# Substitutions in a minibinder against Crocodylidpoxvirus sulfhydryl oxidase

The target is the sulfhydryl oxidase of Crocodylidpoxvirus, possibly a single domain of it.

Target sequence: MDPRYWGRGFWALIFALIYKYRHDVEACKQRVRNVVELMPCFECREHALEAMTDNNVMSSKDVNYVFYFFVGLHNALERDGSPRVISLERVTPPLER

Starting binder sequence: MSKAKKTLKEVVKDLLEDIKDKELKKEALKKFEKAVDNFDDNEDEIAVLFEVIENDVKYLLFL

The two are predicted to dock like this:
Amino acid sequence: MDPRYWGRGFWALIFALIYKYRHDVEACKQRVRNVVELMPCFECREHALEAMTDNNVMSSKDVNYVFYFFVGLHNALERDGSPRVISLERVTPPLER
Amino acid sequence: MSKAKKTLKEVVKDLLEDIKDKELKKEALKKFEKAVDNFDDNEDEIAVLFEVIENDVKYLLFL
Repeated sequence: MDPRYWGRGFWALIFALIYKYRHDVEACKQRVRNVVELMPCFECREHALEAMTDNNVMSSKDVNYVFYFFVGLHNALERDGSPRVISLERVTPPLER
Repeated sequence: MSKAKKTLKEVVKDLLEDIKDKELKKEALKKFEKAVDNFDDNEDEIAVLFEVIENDVKYLLFL
């Protein structure tokens, strides 16, 4: 099924979980991974899990790093020029530095 | 109930827990839980549950 169809609901959960659990990076990481494992596209799910491994998401102690990882993953899955691309300069990370 | 649907139901319930408007929370949870009960675990139907989330849950998460 086209990820443009199910993706908006998926990303809503991802970013809502990161914000809710911004003060507990271990709970944050586990909850977003649980949702990634539910992606209803085998290739999409394998890509996301591989990217999480390659970028050491589960060993991170920094919730802002986790947030920016998922912004980057979201943007990598958008087509060129998509209005849904998130501007890294304009987003507010879940915790102030 | 399957692990995938149970996980998705738990995530939605967790995120809606903080909603202060009790009537909106109750209606959104009722609608989503009914959809979970009506669909199977295959990927096409899990994708539909994400669409239900977009249509009936997302607006409450970012108020």

All structures and binding effects described here come from computational prediction, and none is measured in a laboratory.

## Trial 1: L15Q and E54V

The starting design is the first reference. Its L15, on helix 1, packs against target L13, A16, L17 and K20, while E54, on helix 3, forms a salt bridge with target R8. The prediction flags a large affinity loss. No reliable pose emerges, so new contacts are unknown. Burying a polar amide and removing a charge pair could both contribute.

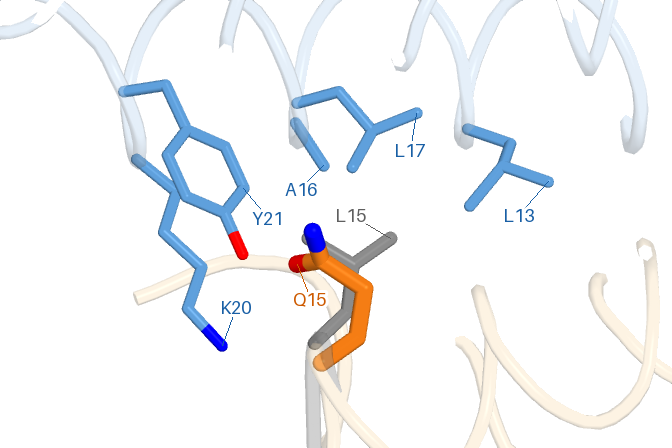
L15Q near target L13, A16, L17 and K20, with the old side chain gray, the new one orange and target residues blue. Throughout, dashed lines are the polar contacts of just the one model drawn; the text goes by what most predictions agree on, which may be fewer bonds.

## Trial 2: E43P

Binder E43, on helix 3, touches target P40 and pairs with target R45. The predicted effect of proline on binding is essentially null, and the reference stands. P43 still meets P40, but the salt bridge disappears, as does binder I46's contact with P40. Both interactions seem dispensable.

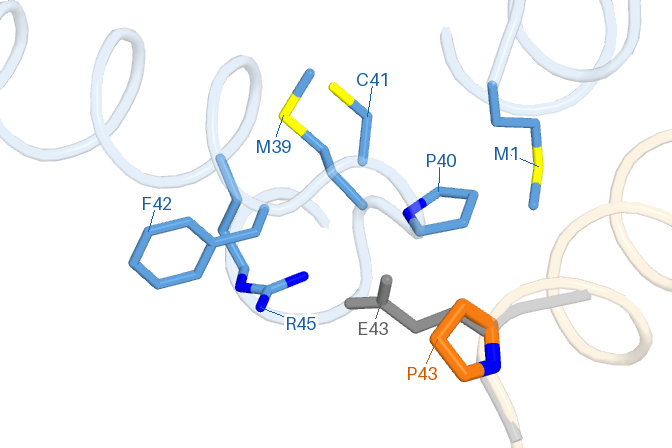
E43P beside target P40, C41 and R45.

## Trial 3: D14E and K58E

Binder D14, on helix 1, forms salt bridges with target K20 and R31 and hydrogen bonds with K20 and Y21. K58, on helix 3, touches target A12. With both substitutions, the complex is expected to be less stable. E14 loses the K20 salt bridge, while E58 keeps A12 and pairs with target R8. The new charge pair apparently fails to offset a cost that either substitution could carry.

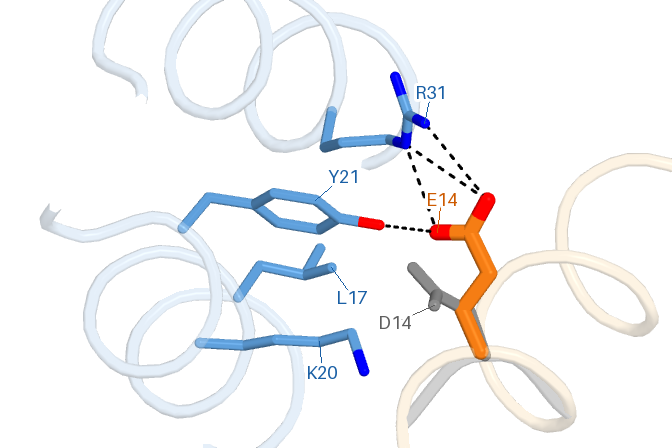
D14E among target L17, K20, Y21 and R31.

## Trial 4: E51H

Binder E51, on helix 3, lies against target Y5 and hydrogen-bonds to it. The model flags a possible affinity gain, and E51H enters the reference. H51 retains the packing and bonds to the Y5 backbone, while binder F50 gains contact with target V35. A compact ring that can donate a hydrogen bond may suit this site better than a carboxylate.

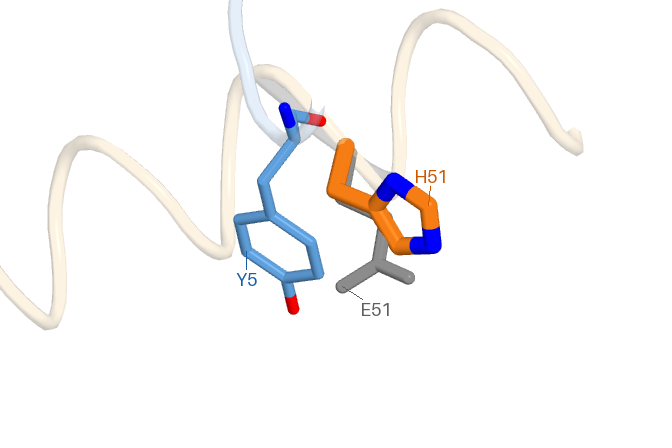
E51H beside target Y5.

## Trial 5: T7I

Binder T7, on helix 1, rests against target L38. The computed effect of isoleucine on binding is neutral, so it is not retained. I7 touches the same leucine and nothing new, suggesting that extra hydrophobicity here has little to act on.

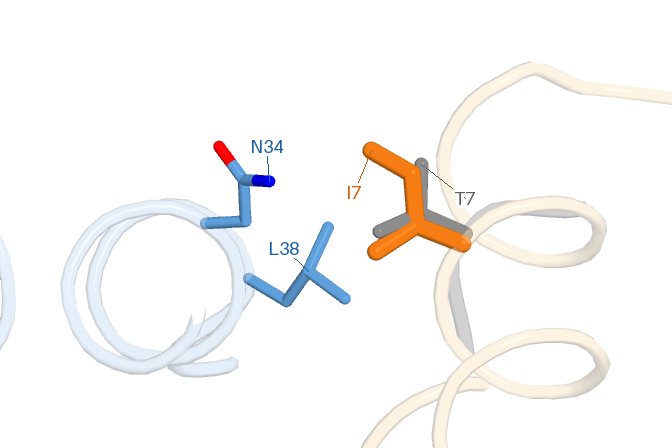
T7I near target N34 and L38.

## Trial 6: D14Y and D18E

Binder D14 engages target K20, Y21 and R31, and D18, one turn along, also pairs with K20. If the binder takes both substitutions, the modelled complex is far less stable. Y14 leans on K20 and Y21 without any of the former polar bonds. E18 keeps its salt bridge, but binder E17 loses its own, and V11 leaves target V35. Disruption of this polar network is a plausible cause, although neither substitution is isolated.

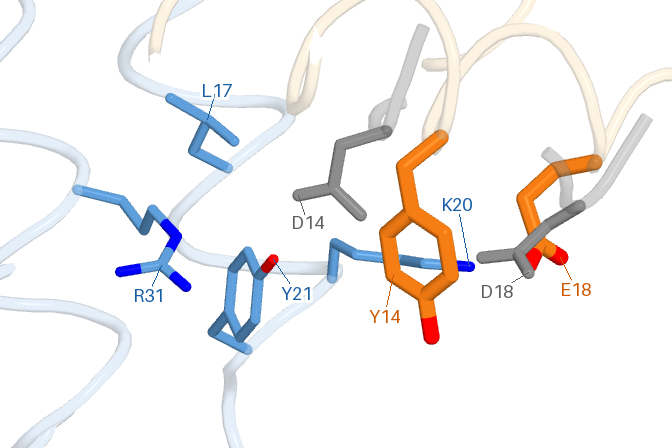
D14Y and D18E with target K20, Y21 and R31.

## Trial 7: V11N

Binder V11, on helix 1, contacts the hydrophobic target residues L13, L17 and V35. Asparagine is flagged as making little difference to predicted affinity, and valine stays. N11 keeps L17 and hydrogen-bonds to target R31. Binder T7 gains target N34, while D14 loses its salt bridge to target K20 and L15 leaves target L13. The new interactions may roughly balance those lost.

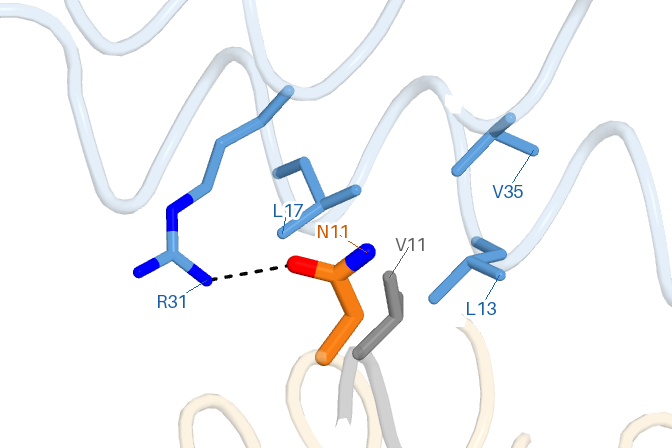
V11N among target L13, L17, R31 and V35.

## Trial 8: A47S

Binder A47, on helix 3, sits among target M1, Y5, W6 and P40. Serine has a negligible predicted effect on binding, and the reference is unchanged. S47 has the same neighbors, probably because it is small enough to occupy nearly the same space.

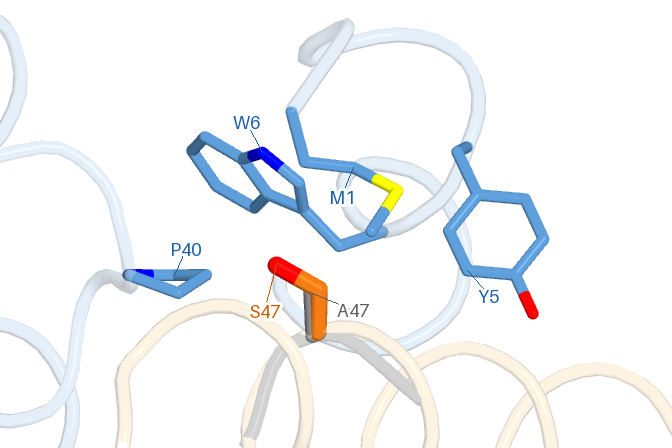
A47S among target M1, Y5, W6 and P40.

## Trial 9: E43M and H51Y

Binder E43 contacts target P40 and R45, and H51 bonds to the backbone of target Y5. Given both substitutions, the complex is predicted to be much less stable. M43 touches target P40 and C41 without a salt bridge, and Y51 meets Y5 without the hydrogen bond. Since E43P tolerates losing that salt bridge, H51Y is the likelier cause, though methionine may have its own cost.

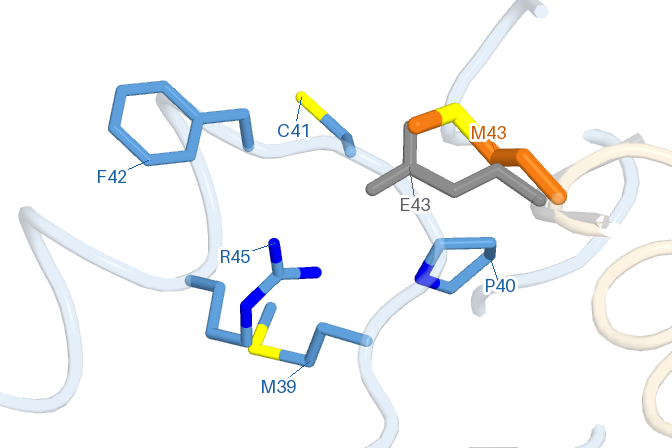
E43M near target P40, C41 and R45.

## Trial 10: V11I and E54V

Binder V11 touches target L13, L17 and V35, and E54 pairs with target R8. The calculation flags a large drop in affinity. I11 keeps the same partners. V54 still touches R8 but cannot balance its charge, and binder K58 now lies near that arginine. E54V is common to this trial and trial 1, suggesting that the acid matters, although it is never changed alone.

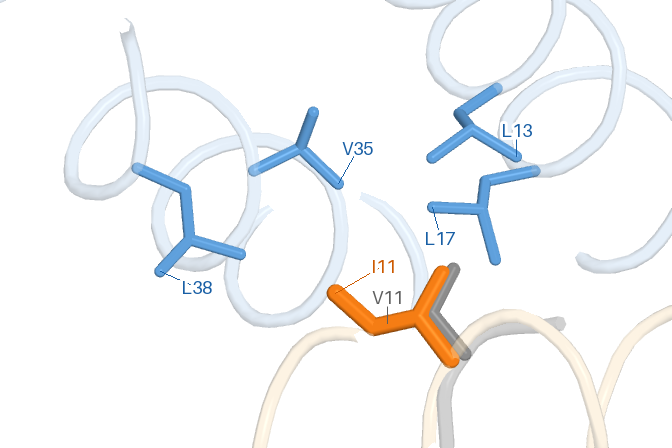
V11I among target L13, L17, V35 and L38.

## Trial 11: L15A and A47Y

Binder L15 covers target L13, A16, L17 and K20, while A47 faces target M1, Y5, W6 and P40. The predicted effect on binding is strongly unfavorable. A15 scarcely reaches the target. Y47 keeps its neighbors, but binder D18 and E43 lose their salt bridges. A gap at position 15 and crowding at 47 may together shift the helices.

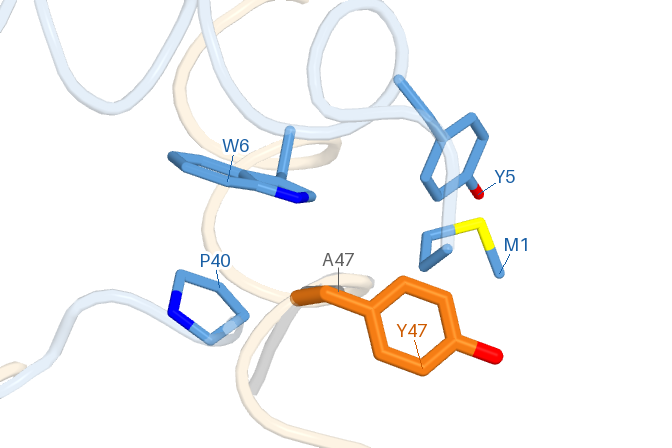
A47Y with target M1, Y5, W6 and P40.

## Trial 12: A47L and I53R

Binder A47 lies against target M1, Y5, W6 and P40, and I53, also on helix 3, touches target G9 and L13 in the starting complex. Assuming both substitutions, the complex is expected to be far less stable. The binder cannot be placed with confidence. Leucine may be too bulky at 47, or arginine may bring charge against a nonpolar surface.

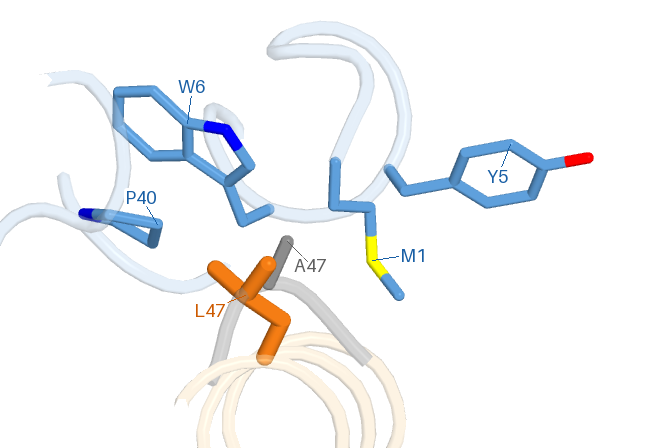
A47L near target M1, Y5, W6 and P40.

## Trial 13: E17K

Binder E17, on helix 1, forms a salt bridge with target K20. The prediction flags no appreciable affinity change, and the reference stays. K17 only grazes K20. The lost pair is probably exposed and worth little, with other binder acids close to the same lysine.

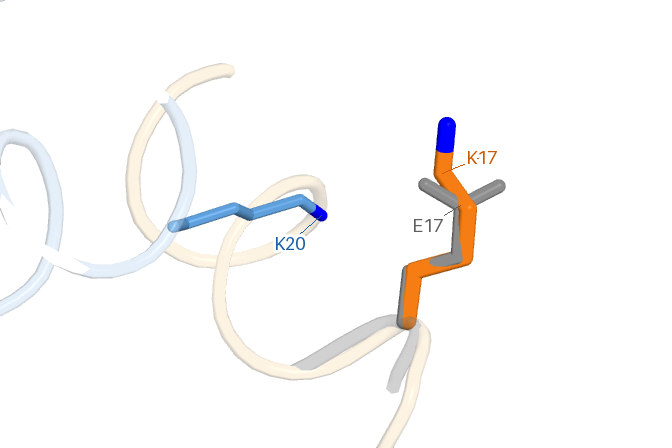
E17K beside target K20.

## Trial 14: T7I and D14E

Binder T7 touches target L38, and D14 engages target K20, Y21 and R31. The modelled effect on binding is about null, and neither substitution is kept. I7 stays on L38. E14 retains the hydrogen bonds and the R31 salt bridge but loses the charge pair with K20. Glutamate thus seems tolerated, which points toward K58E as the liability in trial 3.

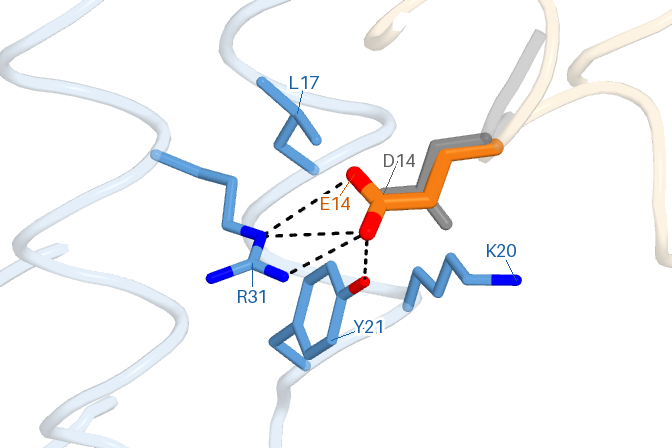
D14E with target L17, K20, Y21 and R31.

## Trial 15: A4L and F50V

Binder A4, on helix 1, only brushes target L38, whereas F50, on helix 3, nestles among target W6, F10, L13, V35, L38 and P40. The complex carrying both substitutions is predicted to be much less stable. No dependable pose results. Valine probably cannot fill the hydrophobic pocket that the phenyl ring occupies, though A4L may also contribute.

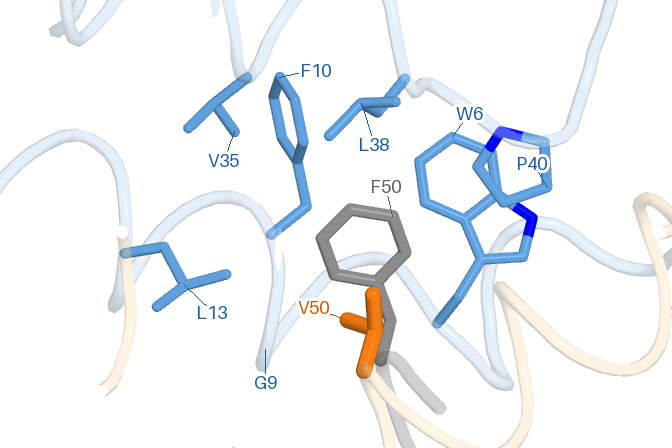
F50V among target W6, F10, L13, V35, L38 and P40.

## Trial 16: V11D and D14E

Binder V11 packs against target L13, L17 and V35, while D14 bonds with target K20, Y21 and R31. The model flags a possible affinity gain, and both substitutions join E51H in the reference.

D11 takes over the R31 salt bridge, and E14 keeps only the Y21 hydrogen bond. Helix 1 appears to resettle: A4 gains a backbone hydrogen bond to target N34 and packing with target L38, T7 moves from L38 to N34, and L15 leaves target L13 and L17. Since N11 also reaches R31, a charged partner at this position may be what helps. V11D is not tried alone, however, so the gain belongs to the pair.

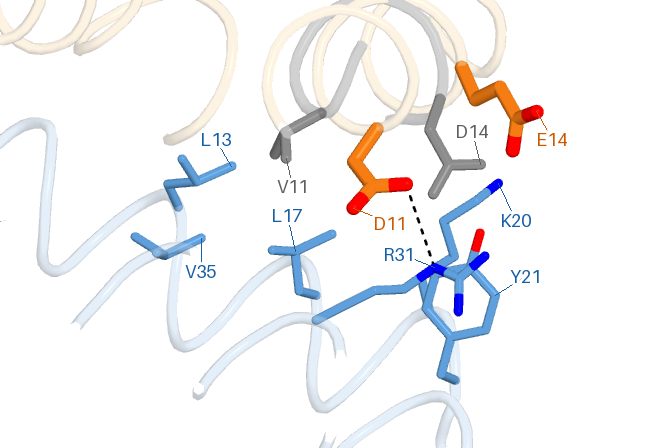
V11D and D14E near target L17, K20, Y21 and R31.

## Trial 17: A4F and D18E

Binder A4 now contacts target N34 and L38, and D18 pairs with target K20. The predicted effect on binding is unfavorable. F4 keeps the backbone hydrogen bond and spreads over target N34, E37 and L38, while E18 preserves the salt bridge. These contacts do not explain the decline.

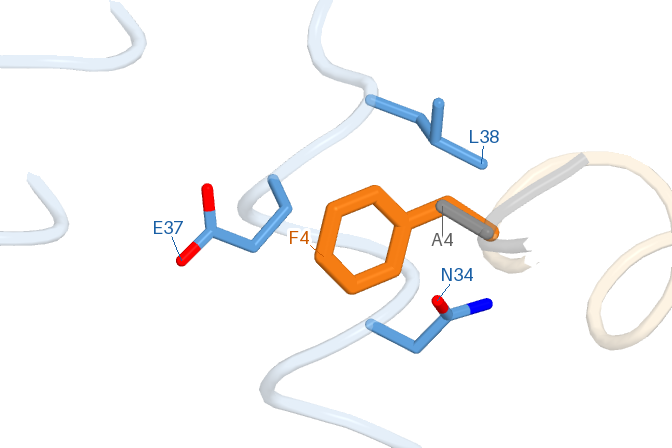
A4F beside target N34, E37 and L38.

## Trial 18: L29K and K58E

Binder L29, on helix 2, has no persistent target contact, and K58 lies near the like-charged target R8. With both replaced, the complex is expected to be less stable. K29 makes no lasting contact either. E58 pairs with R8, and binder E54 loses contact with target G9. As in trial 3, the added salt bridge accompanies a decline. E58 might compete with E54 for R8, or K29 might disturb the binder's fold.

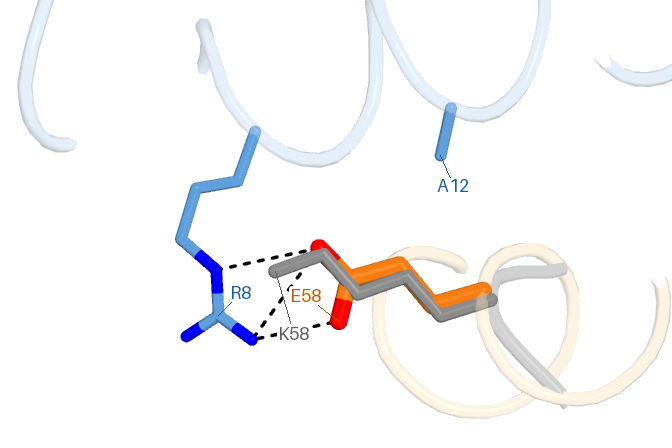
K58E near target R8 and A12.

## The design with V11D, D14E and E51H

The best design overall is the reference from trial 16, which is predicted to bind far better than the start.

Final sequence: MSKAKKTLKEDVKELLEDIKDKELKKEALKKFEKAVDNFDDNEDEIAVLFHVIENDVKYLLFL

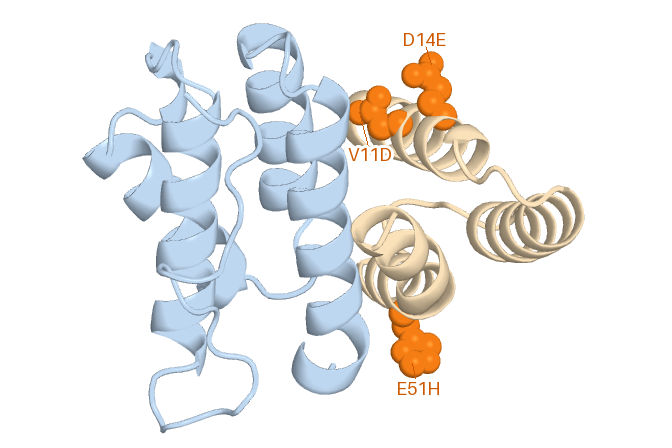
The final complex, with the target pale blue, the binder pale orange and the V11D, D14E and E51H side chains as orange spheres.

## What the predictions favor

The predictions favor a hydrophobic center bordered by well-placed polar groups. Binder F50 supplies a large ring for the pocket around target W6, F10 and L13, while binder L15 and L61 cover the surface around target A16. Position 47 appears to need a small residue, such as alanine or serine. At the edges, the preferred set is H51 against the backbone of target Y5, E54 against target R8, and D11 with E14 against target R31 and Y21. Binder positions 7, 17 and 43 each tolerate the single substitution tried.

The evidence on what to avoid comes from paired substitutions and is therefore tentative. The predictions disfavor shrinking binder F50 or L15, making 15 polar, adding bulk at 47, removing the acid at 54, and placing tyrosine at 14 or 51 or arginine at 53. Designs with D18E or K58E also fare worse, even though both glutamates form salt bridges with the target.